Interviewer: The target is translation initiation factor IF-1: MSKSEVIEVEAQVVQALPNTMFRCEFELGGKKHMVLTHIAGRLRKNFIRILPGDNVRLELSPYDLTRGRITRRL

The starting minibinder is: SLEIELREAQTILRRLKEGKKMLEARFEREKAAGLLSDEEIEEYESRLEAWSLMIALFKRRIARYKALVAAQNQ

Backbone model:
């Protein structure tokens, strides 16, 4: 199965964590859902800074919606 | 294309349903074994709610794509 089978959501970064990880929130059904994320290698290679308050695009696994990967700063 | 996007959404929906069933089975197993605090039960319930909301989102998306494909093929 290809990696195109991930769920894309827009979220806001709430907290920066060690090792280029971030706690993010997205809204669904009027409620906020927390996601623990790491930055995609492409963003790291291009020196893209991610800061609390930023809007980002995440990829979530259908098998674990509490974890994701930041693929773009919006 | 719309047809490709529809097929991808259908695949994601199947995987979301699978993921929810797996989380439900784990929750039932751990709860029956007496392994969960009240806080852990609330966390499972919050995660299951997020799954249910995401499933509903993809059901609506699939219905919209089907309508668009039907309009395209008129």
């Amino acid at each position: 199965m290809s990696k195109s089978e991930v769920i894309e959501v827009e979220a806001q970064v709430v907290q920066a964590l060690p090792n280029t990880m971030f706690r993010c929130e997205f809204e669904l059904g009027g409620k906020k859902h927390m996601v623990l994320t790491h930055i995609a290698g492409r963003l790291r290679k291009n020196f893209i800074r991610i800061l609390p308050g930023d809007n980002v695009r995440l990829e979530l696994s259908p098998y674990d919606l509490t974890r994701g990967r930041i693929t773009r700063r919006l | 294309s719309l047809e490709i996007e529809l097929r991808e959404a259908q695949t994601i929906l199947r995987r979301l349903k699978e993921g929810k069933k797996m989380l439900e089975a784990r929750f039932e197993r751990e709860k029956a074994a007496g392994l969960l605090s009240d806080e852990e039960i609330e966390e499972y319930e919050s995660r299951l709610e997020a799954w249910s909301l995401m499933i509903a989102l993809f059901k609506r998306r699939i219905a919209r794509y089907k309508a668009l494909v039907a309009a395209q093929n008129q």

Designer: All structures and binding effects here come from computation, not measurement.

Interviewer: Is the binder's L16H variant a stronger binder than the starting design?

Designer: No, it is predicted to be weaker. L16, on binder helix 1, rests against the target's I7, P62 and L65. Histidine gives no reliable pose, probably because a polar ring suits that greasy patch poorly.

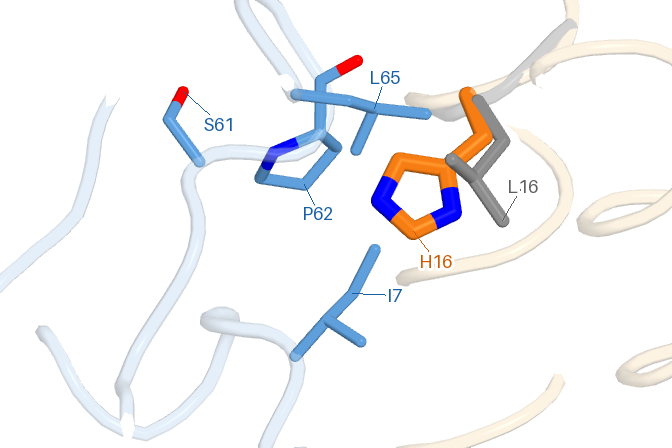
L16H overlaid on the earlier pose near target I7, P62 and L65, with the old side chain gray, the new one orange and target residues blue. Here and below, any dashes link polar atoms that lie close in one sampled model; the text follows the consensus of the predictions, so the two can differ.

Interviewer: How does G19A look for binding?

Designer: Promising: predicted binding improves, so it is kept. This helix 1 glycine only grazes target P62 and Y63, whereas alanine sits against Y63. The methyl may fill a gap and steady the helix, outweighing the loss of binder M22's contact with target Y63 and binder R47's salt bridge to target D64.

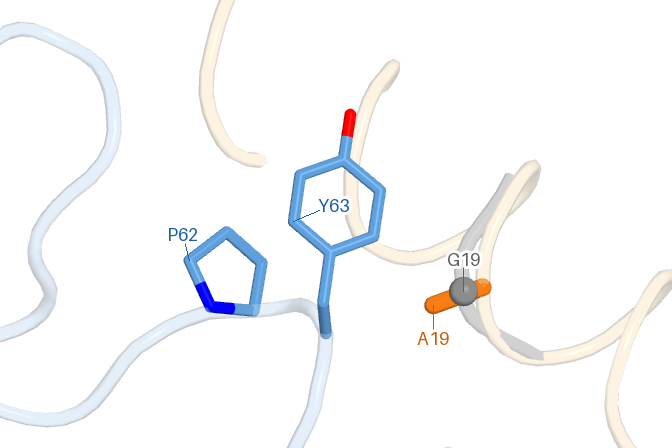
G19A beside target P62 and Y63.

Interviewer: Would L16M be a step backward?

Designer: Yes, modelled binding worsens sharply, and the binder cannot be placed with confidence. Methionine is hydrophobic too, so leucine's branched shape seems to matter against target I7, P62 and L65.

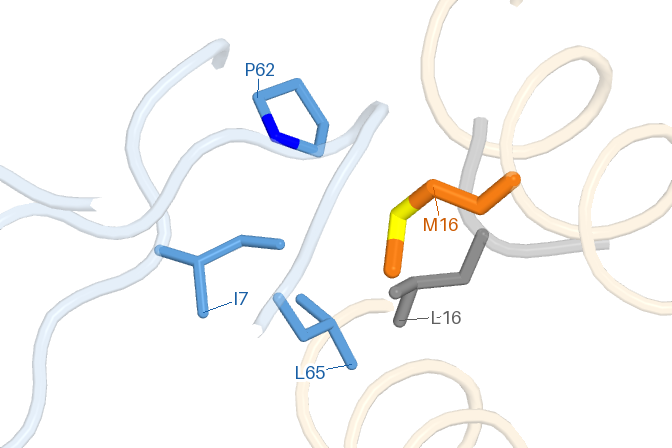
L16M beside target I7, P62 and L65.

Interviewer: Does R15K/E49V/L53Y bind more strongly than the best design so far?

Designer: No, it is predicted to be far weaker. Binder R15 on helix 1 and E49 on helix 2 form salt bridges with target E5 and K31 respectively, and binder L53 lies against target L28 and G29. The variant has no dependable pose, and no one mutation can be blamed.

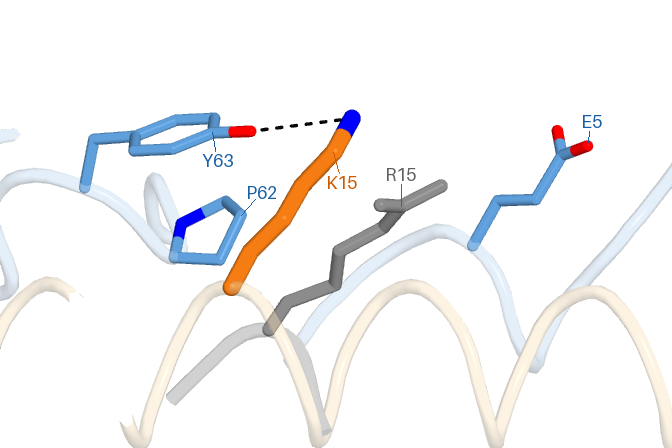
R15K beside target E5, P62 and Y63.

Interviewer: How does L16Y/W51R/L53Y look?

Designer: Very poor; computed binding deteriorates greatly, leaving the pose uncertain. Besides two interface leucines, it replaces binder W51, which hydrogen-bonds to the target's P62 backbone and touches its Y63, D64 and L65. Added bulk and charge may both disturb the fit.

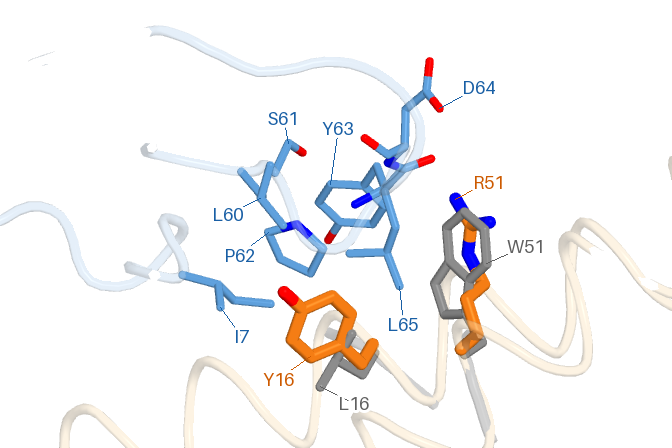
L16Y/W51R overlaid on the earlier pose near target I7, P62, Y63, D64 and L65.

Interviewer: Would A50L set the binder back?

Designer: No, it is a large predicted step forward, and it is kept. This helix 2 alanine hardly reaches target L28, H33 and L65. Leucine settles against target F26, H33 and L65, apparently filling a mostly hydrophobic hollow.

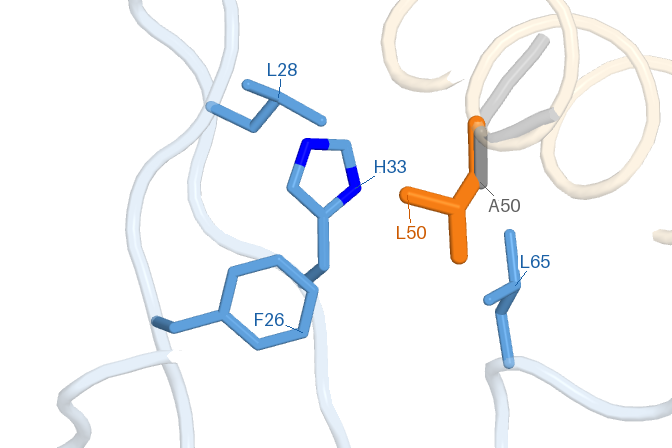
A50L among target F26, L28, H33 and L65.

Interviewer: Is the W51M variant a stronger binder?

Designer: No, it is predicted to be equivalent, so tryptophan stays. Methionine still touches target L65 but loses the contact with target D64 and the hydrogen bond to target P62, while binder R47 regains its salt bridge. The large ring appears dispensable.

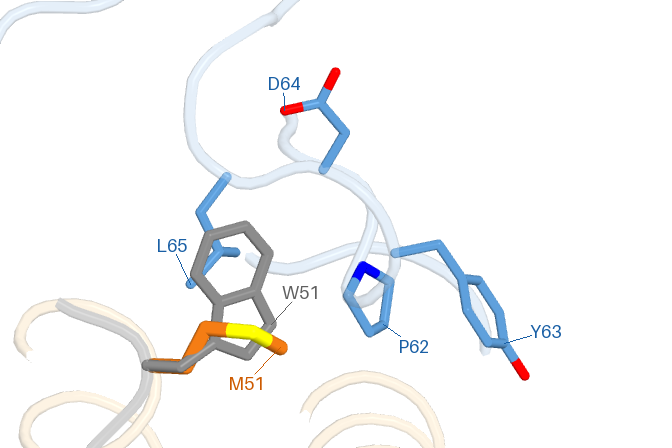
W51M beside target P62, Y63, D64 and L65.

Interviewer: What is the outlook for E8D/R15K/W51Q?

Designer: Promising: modelled binding improves, and all three carry forward. Binder D8 touches target S4, as the glutamate does. Lysine at 15 trades the salt bridge with target E5 for a hydrogen bond to the target's S4 backbone, and glutamine at 51 preserves the bond to target P62 and the contact with target L65. Binder T11 now meets target S4, and binder R47 pairs with target D64. The credit cannot be divided among the mutations.

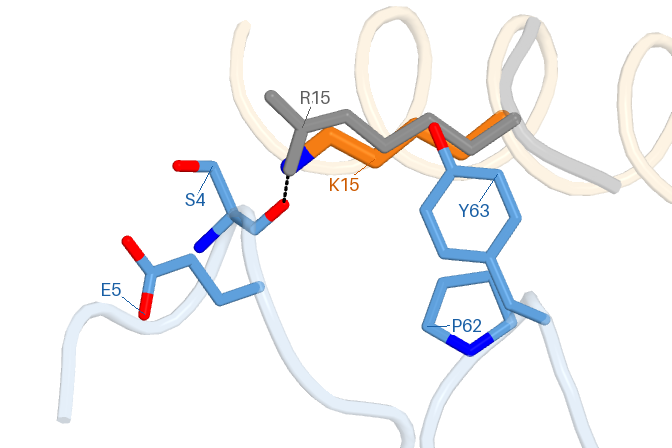
R15K beside target S4, E5, P62 and Y63.

Interviewer: Would D8H/I12Y/E18V be a step backward?

Designer: Yes, predicted binding worsens greatly. Binder I12 touches target S4 and I7, while tyrosine spreads over target E5, V6, I7 and P62 and hydrogen-bonds to the target backbone at I7 and L60. But binder positions 8, 11 and 15 lose their links to target S4, binder L16 leaves target I7, and position 18 loses its hydrogen bond to target Y63. The ring may make its contacts at its neighbours' expense, though its effect is not isolated.

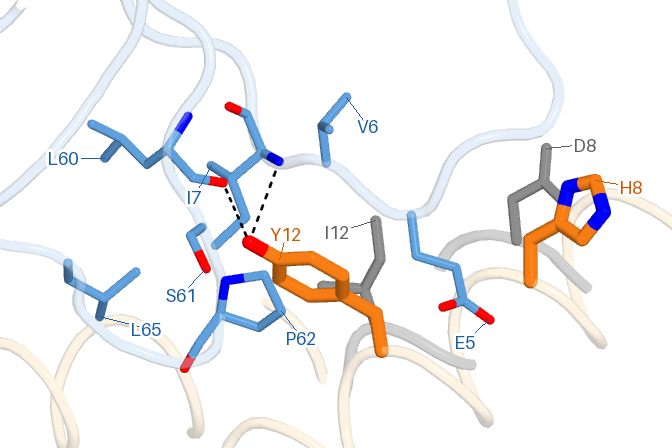
I12Y/D8H with target E5, V6, I7, L60 and P62.

Interviewer: Is E18I stronger than the best design so far?

Designer: No, it is computed to be equivalent and is not kept. Isoleucine gives up the hydrogen bond to target Y63 and finds no lasting contact, which suggests that bond contributes little.

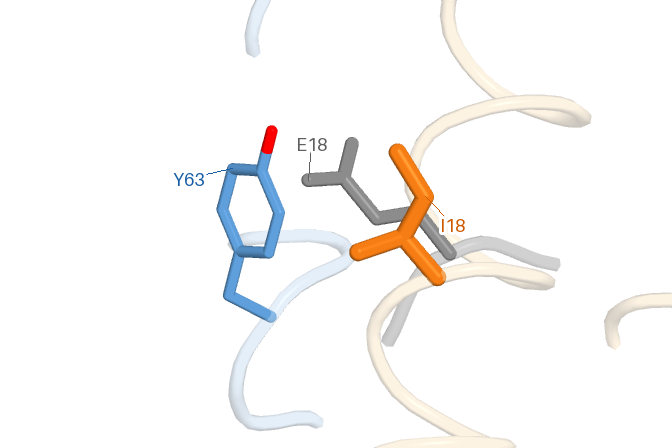
E18I near target Y63.

Interviewer: How does L16R/L53F/M54D look for binding?

Designer: Very poor; predicted binding falls steeply, with no trustworthy pose. Binder M54 nestles among target I7, F26, L28 and L65. Charges there and at binder position 16 would probably be costly to bury, and the ring at 53 may also contribute.

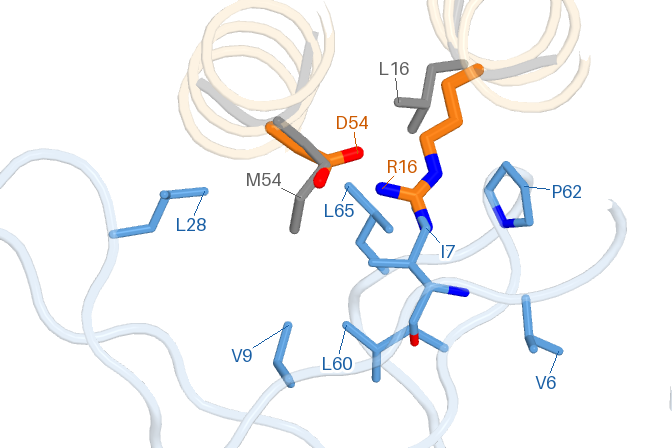
M54D/L16R overlaid on the earlier pose near target I7, L28, P62 and L65.

Interviewer: Would T11D/K15G/E49D lose ground?

Designer: Yes, modelled binding worsens. Binder positions 11, 12 and 15 let go of target S4, although binder D8 now hydrogen-bonds to it, and glycine only skims target P62 and Y63. Binder D49 retains the salt bridge to target K31 but not the packing. The binder's own E5 also nears the target's E5, possibly adding repulsion.

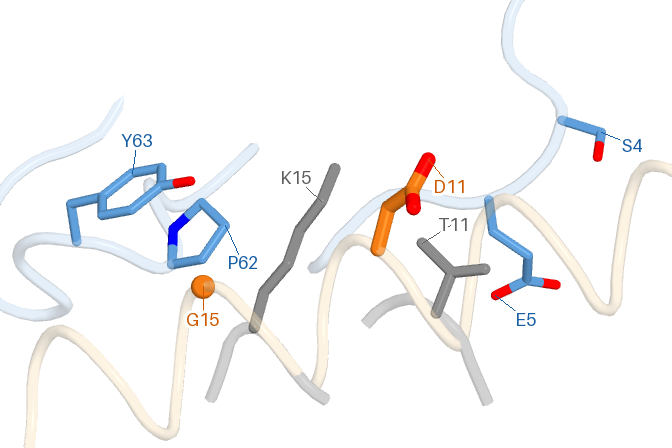
K15G/T11D near target S4, E5, P62 and Y63.

Interviewer: Does L50Y/L53R/F58Y make a stronger binder?

Designer: No, a weaker one is predicted. Tyrosine at 50 adds contact with target L28 and a hydrogen bond to the target's L65 backbone, and either ring at 58 touches target I7. However, arginine at 53 sits near target K31, which loses its salt bridge to binder E49. Repulsion between the positive charges is one plausible cause.

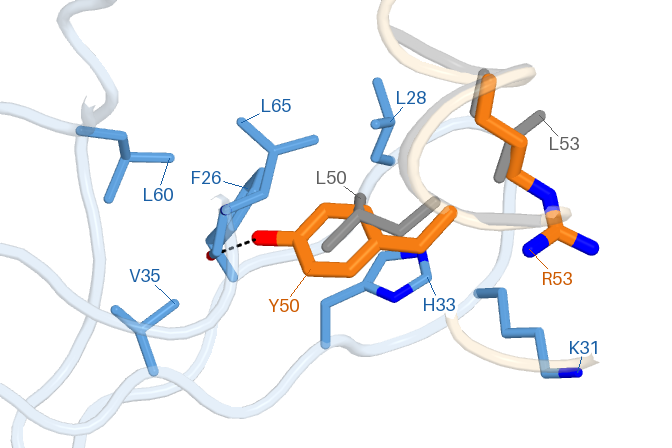
L50Y/L53R among target F26, L28, K31, H33 and L65.

Interviewer: How does E18D look?

Designer: Unremarkable, with predicted binding about unchanged, so glutamate stays. The shorter acid makes no steady contact, again suggesting that the hydrogen bond to target Y63 is optional.

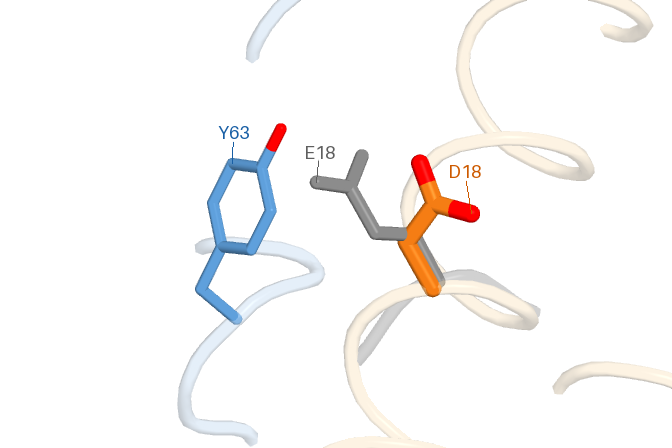
E18D near target Y63.

Interviewer: Would M54Q be a step backward?

Designer: Yes, computed binding worsens greatly, and no convincing pose emerges. Glutamine is close to methionine in size, so the likely trouble is its polar amide among target I7, F26, L28 and L65.

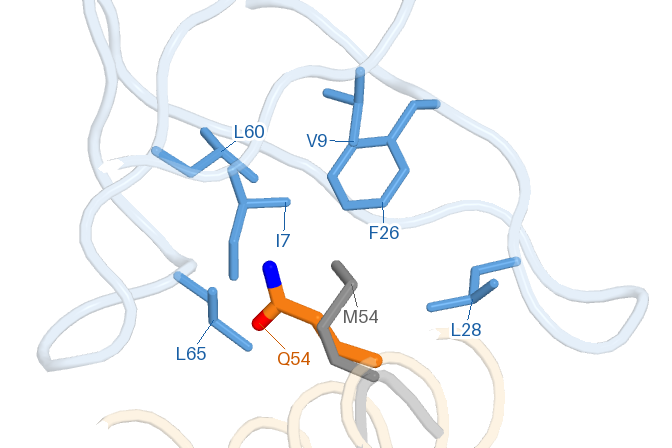
M54Q overlaid on the earlier pose near target I7, F26, L28 and L65.

Interviewer: Is the A19L variant a stronger binder?

Designer: No, it is expected to be far weaker. Leucine still touches target Y63, but binder T11, I12 and K15 lose their hold on target S4, with the lysine pairing with target E5 instead. The extra bulk may shift helix 1.

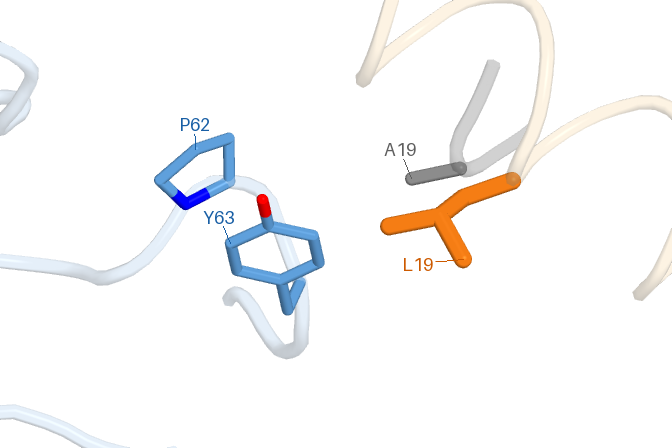
A19L beside target P62 and Y63.

Interviewer: Which design is best overall?

Designer: The one carrying E8D/R15K/G19A/A50L/W51Q. It is predicted to bind far better than the start, with a confidently modelled interface.

Its sequence is: SLEIELRDAQTILRKLKEAKKMLEARFEREKAAGLLSDEEIEEYESRLELQSLMIALFKRRIARYKALVAAQNQ

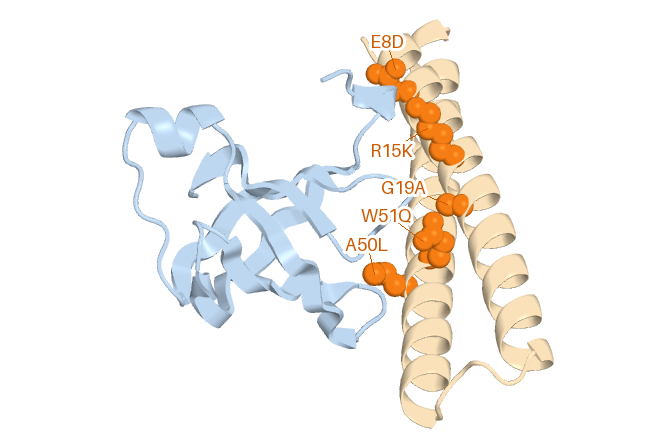
The final complex, with the target pale blue, the binder pale orange and side chains that differ from the start as orange spheres.

Interviewer: What does this target want from a binder?

Designer: The predictions favor well-fitted hydrophobic side chains over the target's I7, F26, L28, P62 and L65: leucine at binder positions 16 and 50, and methionine at 54. Against target Y63, alanine at binder position 19 does better than either glycine or leucine.

Around that core, they favor helix 1 staying close to target S4, with binder D8, K15 and Q51 supported as a set. Binder I12 and L53, and the pairing of binder E49 with target K31, seem worth preserving, though these change only in combinations. Binder position 18 is tolerant, and 51 does not need a ring.

They argue against polar or charged side chains at 16 and 54, even methionine at 16, bulk at 19, and possibly a positive charge beside target K31. New hydrogen bonds do not ensure a predicted gain when existing contacts are lost along the way.